Designing a minibinder against bacterial NADH dehydrogenase

This site on bacterial NADH dehydrogenase mixes aromatic and aliphatic side chains with charges of both signs, so a binder has to cover greasy surface without stranding the polar groups beside it. The candidate is a 64-residue minibinder. All structures and binding changes here are computational predictions, not laboratory measurements.

Target sequence: MDVQQAVQSRKSVRDFLDTPVSEATLRKVIETATRAPSGGNLQPWHLHVVTGDALARLKALMQEKVSKGFNEVPEYEIYPPKLQSPYRDRRFEIGELMYRQLDIPREDKVARFEWFKRNFEFFGAPVGLFCTVDDNMGPPQWSDLGMILQTIMLLLRAEGLDSCAQESWSVYPKTISEFLGLPEHRKVFTGMAIGYANPDSPVNQITSPRAPLEENVEFIN

Starting binder: MTPKKEETLKILLSFVEWYVKQAGLDEEKFKPIYDEIESHIKNNEDYEMDGDDDLDDILHSFIQ

Here is the predicted structure of the unmutated complex.
Amino acid sequence: MDVQQAVQSRKSVRDFLDTPVSEATLRKVIETATRAPSGGNLQPWHLHVVTGDALARLKALMQEKVSKGFNEVPEYEIYPPKLQSPYRDRRFEIGELMYRQLDIPREDKVARFEWFKRNFEFFGAPVGLFCTVDDNMGPPQWSDLGMILQTIMLLLRAEGLDSCAQESWSVYPKTISEFLGLPEHRKVFTGMAIGYANPDSPVNQITSPRAPLEENVEFIN
Amino acid sequence: MTPKKEETLKILLSFVEWYVKQAGLDEEKFKPIYDEIESHIKNNEDYEMDGDDDLDDILHSFIQ
């Protein structure tokens, strides 16, 4: 698979087969992904790959935590306090597109929330990945985290694998920090579901729209 | 409303209240949404909740 094919075929998959992914494949992908650039070569990423019995224990823990509600303090803001156009409109559009593929109407808030909770099961994936970062790192280092995560997602495509990056895990930073045994000065950035896509699942058929090139890109001559 | 749906609705209320607080949103604006959810719980009613852009924004959060 060439670079263009990896980029064009990469999508957020939200329904996975339980087919195991070999540790050898995961190690190869992640080792190659460390070629991602970082400012000053700091390599500020810490990656935690959860599979097998550890993943089963995490999913059971999360089922219990979610059943008790939401009371943890986030370590960062996922969105600005009041998301405005065009960003709010784009988020609303992709949200309704997803729920339409799930056949969950806007009025069925209970079913939509049941779907949200699937995040904490990694959408059925056999592999969960977390990215963590030291708390003294700033915006450039957080941008470096995005670069290695995207590099992983592209390399997974070359192995016939799919993924879904998940900021939803930032809702439970204390729980995930304790599960992973993180040092005190470490933040949980994001998770990622990894596995083989369920090819029959309509939620995996979303092509997320992109703004026209000229809206976000300016050539200055 | 089934006991499972009632439990999910209580957890949804917790999620919405938590989100509004953490995102720095106006709690007064969301009070009608809290009251509607609480009414369905209290009356054990299996009614669909009305569409609301603000609640939809919360349920659209954490999509990739």

Each variant is compared with the reference, meaning the best design so far, initially the starting binder.

1. W18L, S61L and I63Y come together. Binder Trp18 touches target Phe70, Asn71, Pro74 and Val171 and hydrogen-bonds to the Glu72 backbone; in the binder's tail, Ser61 meets target Tyr79, and Ile63 target Gly95 and Met98. With these substitutions, predicted affinity falls sharply. Leu18 keeps only target Pro74, while Leu61 and Tyr63 shift toward target Glu167. Losing the broad indole ring may be costly, but so may the rearranged tail.

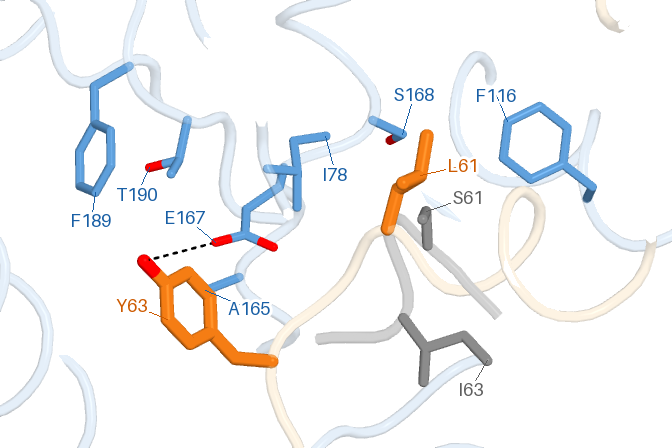
I63Y and S61L near target Ile78, Phe116, Ala165 and Glu167, with the old binder overlaid on the new pose, old side chains gray, new ones orange and target residues blue. These views use one predicted model apiece and draw its polar contacts as dashes; the text counts only contacts that most of the models share.

2. A23S and E48K alter a first-helix residue that grazes target Pro81 and a loop residue that grazes target Glu107. Against the reference, the pair leaves predicted affinity about level. Ser23 has no steady partner and Lys48 rests against Glu107, where an opposite charge may be too exposed to add much. Neither is kept.

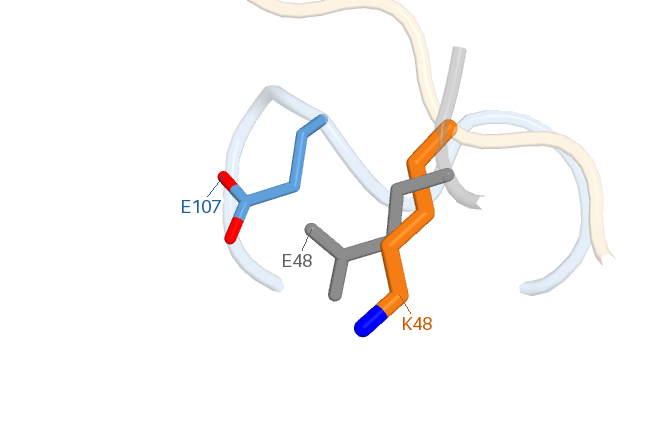
E48K beside target Glu107.

3. L55A shortens a third-helix leucine that lies against target Lys109. It produces much weaker predicted binding. The variant cannot be placed reliably, so its contacts are unknown. Leucine plausibly covers the lysine's hydrocarbon stem or supports the binder's own fold.

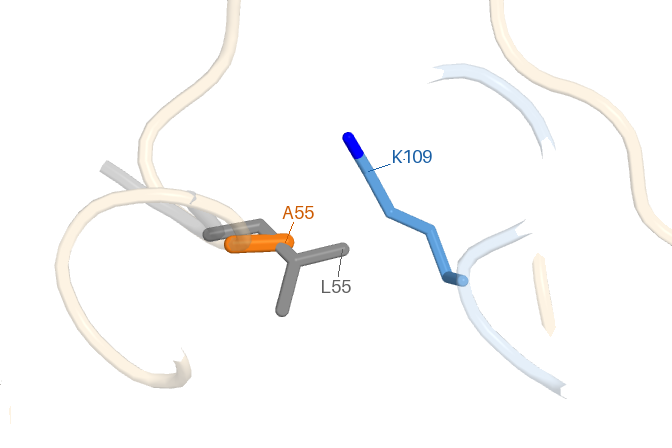
L55A beside target Lys109.

4. D52N neutralizes a loop aspartate that only brushes target Arg106 and Lys109. Following this substitution, the binder is predicted to bind more tightly, and it becomes the reference. Asn52 is just as peripheral, so the contacts do not explain the gain.

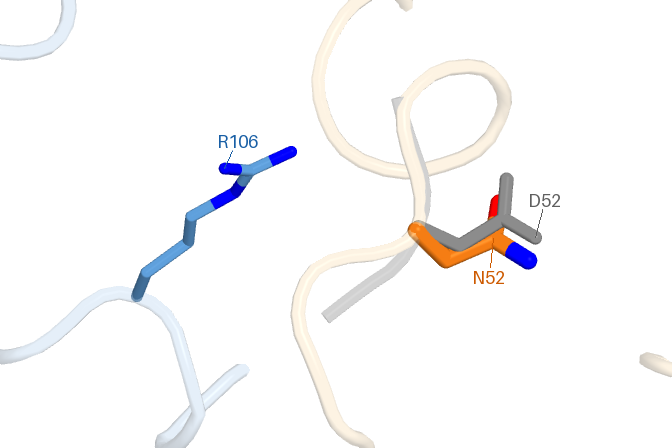
D52N near target Arg106.

5. L55D and D57E modify the third helix, where Leu55 meets target Lys109 and Asp57 forms a salt bridge with target Arg88. Computed affinity drops steeply, and no dependable pose emerges. Given variant 3, losing the leucine is the likelier cause, though Glu57 may contribute.

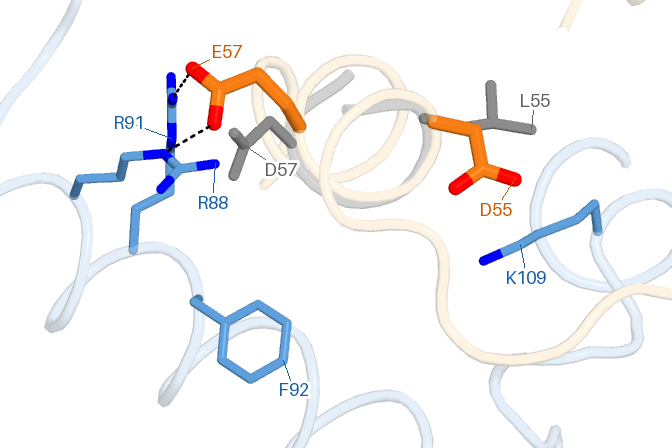
L55D and D57E with target Arg88, Arg91, Phe92 and Lys109.

6. I11Q, A23F and Q64F span the binder. Ile11 touches target Val66, Ser67 and Phe113, Ala23 grazes target Pro81, and Gln64 lies along target Ala165 to Glu167, hydrogen-bonding to that backbone. With all three aboard, predicted affinity rises, giving a new reference. Gln11 adds a hydrogen bond to target Lys117, Phe23 reaches target Ile78 and Tyr79, and Phe64 covers target Ala165 and Glu167. Either the new bond or the added nonpolar surface could be responsible.

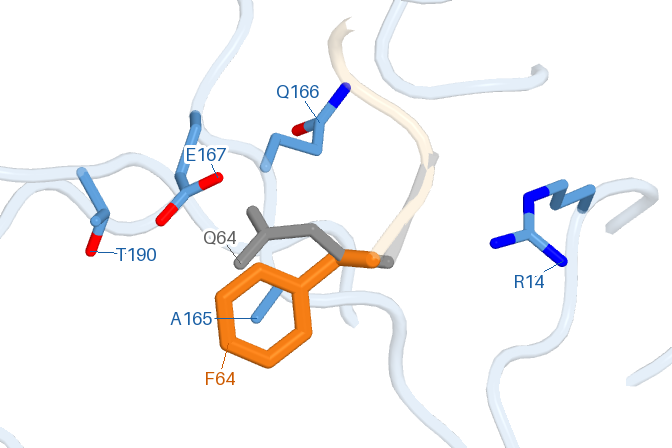
Q64F among target Arg14, Ala165, Gln166 and Glu167.

7. D50E lengthens a loop acid in marginal contact with target Glu107. Predicted affinity stays near baseline, and the reference stands. Glu50 is equally marginal, presumably leaving the extra methylene little to do.

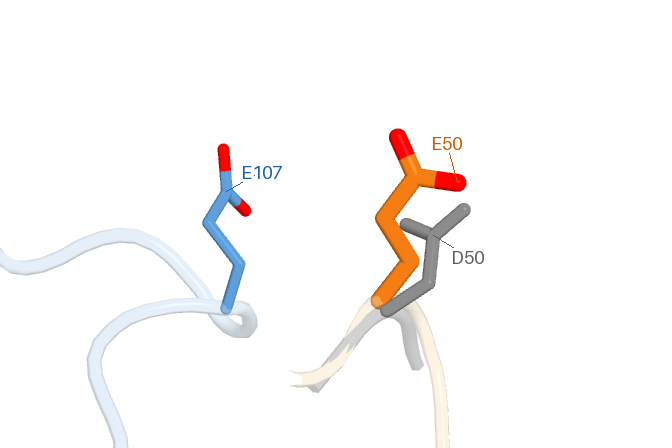
D50E near target Glu107.

8. Q11H, L55Q and F62K are combined. Gln11 hydrogen-bonds to target Lys117, Leu55 meets target Lys109, and Phe62 nestles among target Ile78, Phe116, Glu167, Ser168 and Val171. The result is far weaker modelled binding, without a trustworthy pose. Lysine probably suits that largely nonpolar pocket poorly, but replacing Leu55 could be enough by itself.

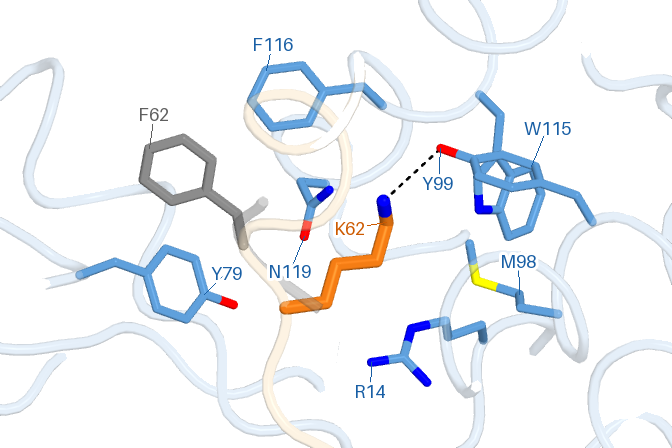
F62K with target Arg14, Tyr79, Tyr99, Trp115 and Phe116.

9. L12E puts an acid where the first helix leans on target Lys109 and Phe113. After this change, the binder is expected to bind less tightly. Glu12 keeps both neighbors, which suggests that the nearby positive charge does not repay the cost of stripping water from a carboxylate beside an aromatic ring.

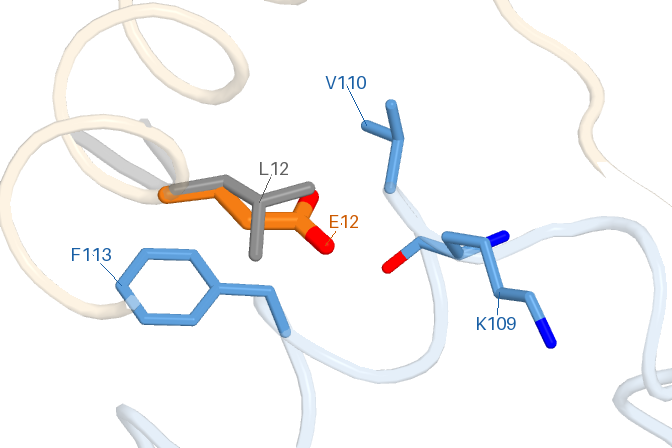
L12E beside target Lys109, Val110 and Phe113.

10. T8S removes a methyl from a residue touching target Val110 and Glu114, and Y47F removes a hydroxyl from a loop ring against target Lys109. So modified, the binder gains predicted affinity, and both substitutions carry forward. Ser8 retains the hydrogen bond to Glu114, binder Leu12 picks up Val110, and Phe47 stays on Lys109. This variant alone cannot apportion the gain.

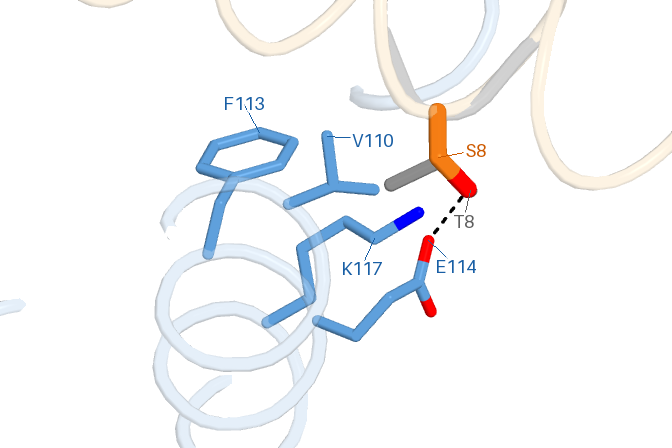
T8S with target Val110, Phe113, Glu114 and Lys117.

11. S8T restores threonine where serine hydrogen-bonds to target Glu114. Should the binder carry it, predicted affinity holds roughly steady, so Ser8 stays. Thr8 keeps the bond and reclaims target Val110. Since either residue serves, Y47F probably accounts for most of the previous gain, although its unchanged contact does not show why.

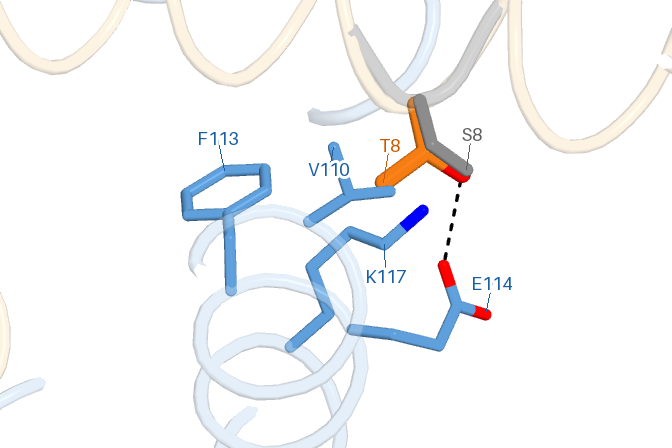
S8T with target Val110, Phe113, Glu114 and Lys117.

12. Q11D replaces a glutamine that touches target Phe113 and hydrogen-bonds to target Lys117. Relative to the reference, it lowers predicted affinity. Asp11 forms a salt bridge with Lys117 but also sits near target Glu114. That repulsion, perhaps with aspartate's poor helix propensity, seems to outweigh the bridge.

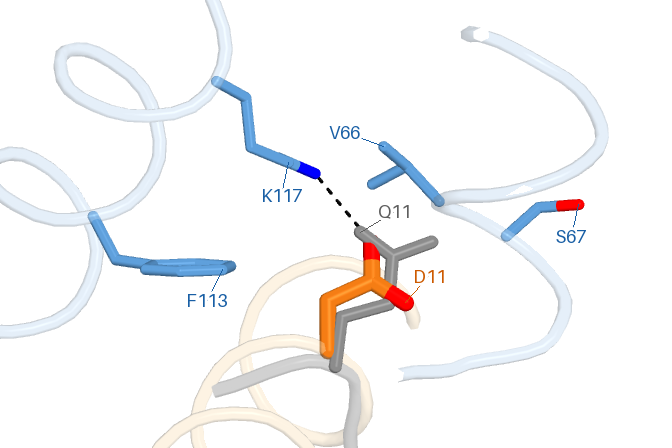
Q11D among target Val66, Ser67, Phe113 and Lys117.

13. Q22F and F62V change a glutamine against target Pro74 and the ring seated among target Ile78, Phe116 and Val171. Together they produce much weaker predicted binding. Phe22 adds target Glu77, but Val62 reaches only Phe116, and binder Phe64 loses its backbone hydrogen bonds to target Ser12 and Arg14. An underfilled pocket and a loosened tail are the likely explanation, though F62V is not tested alone.

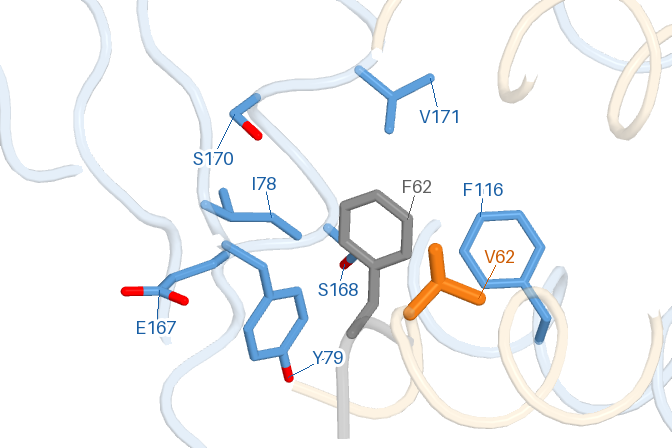
F62V among target Ile78, Phe116, Glu167, Ser168 and Val171.

14. F64P alters the last residue, whose ring covers target Ala165 and Glu167 while its backbone bonds to target Ser12 and Arg14. With proline there, the binder is predicted to bind less tightly. Pro64 moves against target Arg14, Phe123 and Cys164 and gives up the Ser12 bond, possibly because its rigid backbone redirects the terminus.

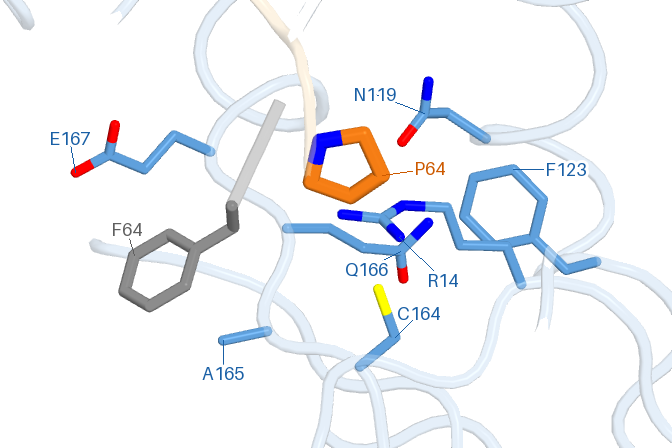
F64P with target Arg14, Phe123, Cys164 and Ala165.

15. F64M swaps the same ring, over target Ala165 and Glu167, for a flexible nonpolar chain. Computed affinity holds about steady, and Phe64 remains. Met64 preserves both contacts and the bond to target Ser12, suggesting that aromaticity is dispensable here.

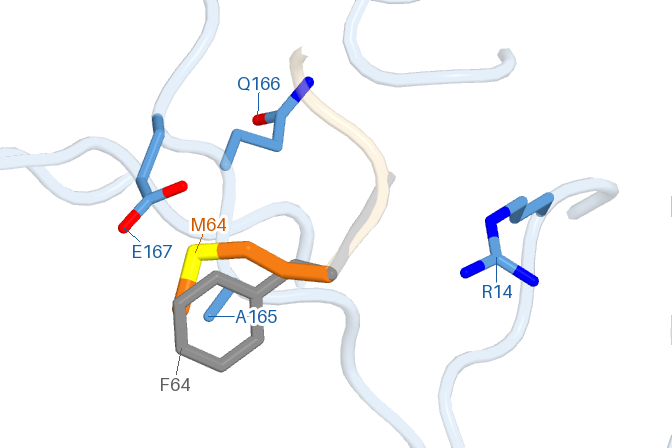
F64M with target Arg14, Ala165, Gln166 and Glu167.

16. D50R reverses a loop charge that now sits close to the like-charged target Glu107. It keeps predicted affinity near baseline and is not adopted. Arg50 hardly reaches Glu107, so this position is probably too peripheral for charge to matter much.

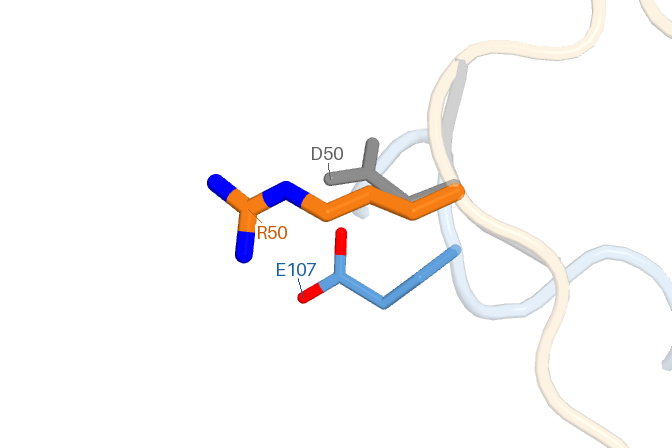
D50R near target Glu107.

17. S8T, S61A and F64N come together. Ser8 bonds to target Glu114, Ser61 skims target Tyr79 and Arg91, and Phe64 covers target Ala165 and Glu167. What they produce is weaker predicted binding. Thr8 regains target Val110, Ala61 settles on Tyr79, and Asn64 hydrogen-bonds to target Asn119 and the Glu167 backbone but loses target Ser12. S8T alone is neutral, which points to the tail substitutions; the new polar bonds may not make up for lost nonpolar cover.

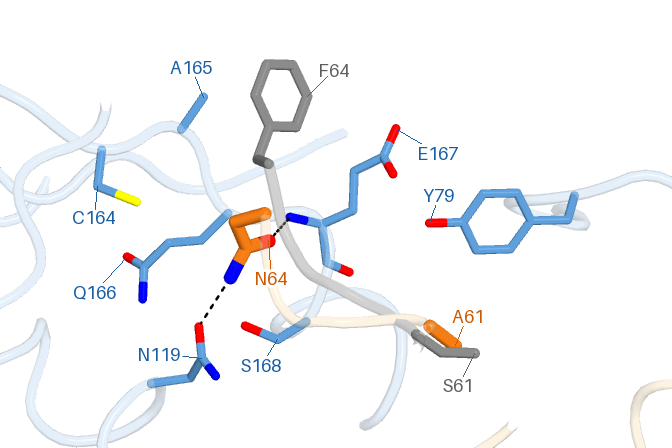
F64N and S61A with target Tyr79, Asn119, Ala165, Gln166 and Glu167.

The best design overall is variant 10, which carries T8S, I11Q, A23F, Y47F, D52N and Q64F. Its predicted binding is far better than that of the start, and its interface is modelled with confidence.

Final binder: MTPKKEESLKQLLSFVEWYVKQFGLDEEKFKPIYDEIESHIKNNEDFEMDGNDDLDDILHSFIF

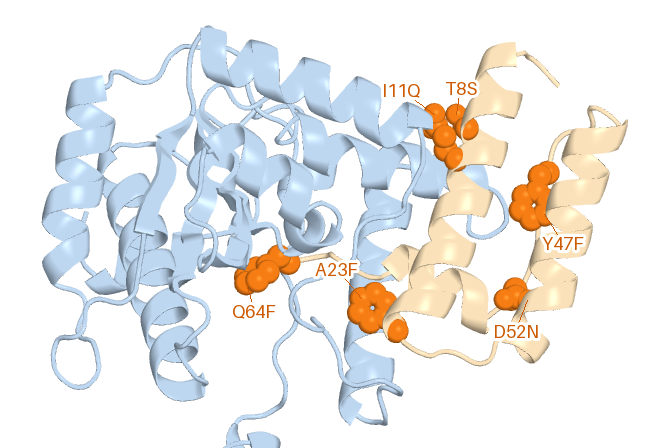
The final complex, with the target pale blue, the binder pale orange and side chains that differ from the start as orange spheres.

The predictions favor a first helix with a nonpolar face: binder Leu12 and Phe15 against target Phe113, and Trp18 over target Phe70 and Pro74. Of these, only Leu12 is tested alone. At the edge of that face, serine or threonine suits position 8, and glutamine is preferred to aspartate at 11. Around target Lys109, they favor binder Leu55 and probably Phe47, with neutral Asn52 nearby. The binder's Asp53, Asp56 and Asp57 supply modelled salt bridges to the basic residues of this region, though their individual worth is untested.

In the tail, the favored pattern is a large ring at 62 and a sizeable nonpolar residue, phenylalanine or methionine, at 64. Position 50 accepts either charge. The predictions argue against replacing Leu55, putting acids at 11 or 12, or ending on proline, and, less directly, against shrinking Trp18 or making position 62 small or charged.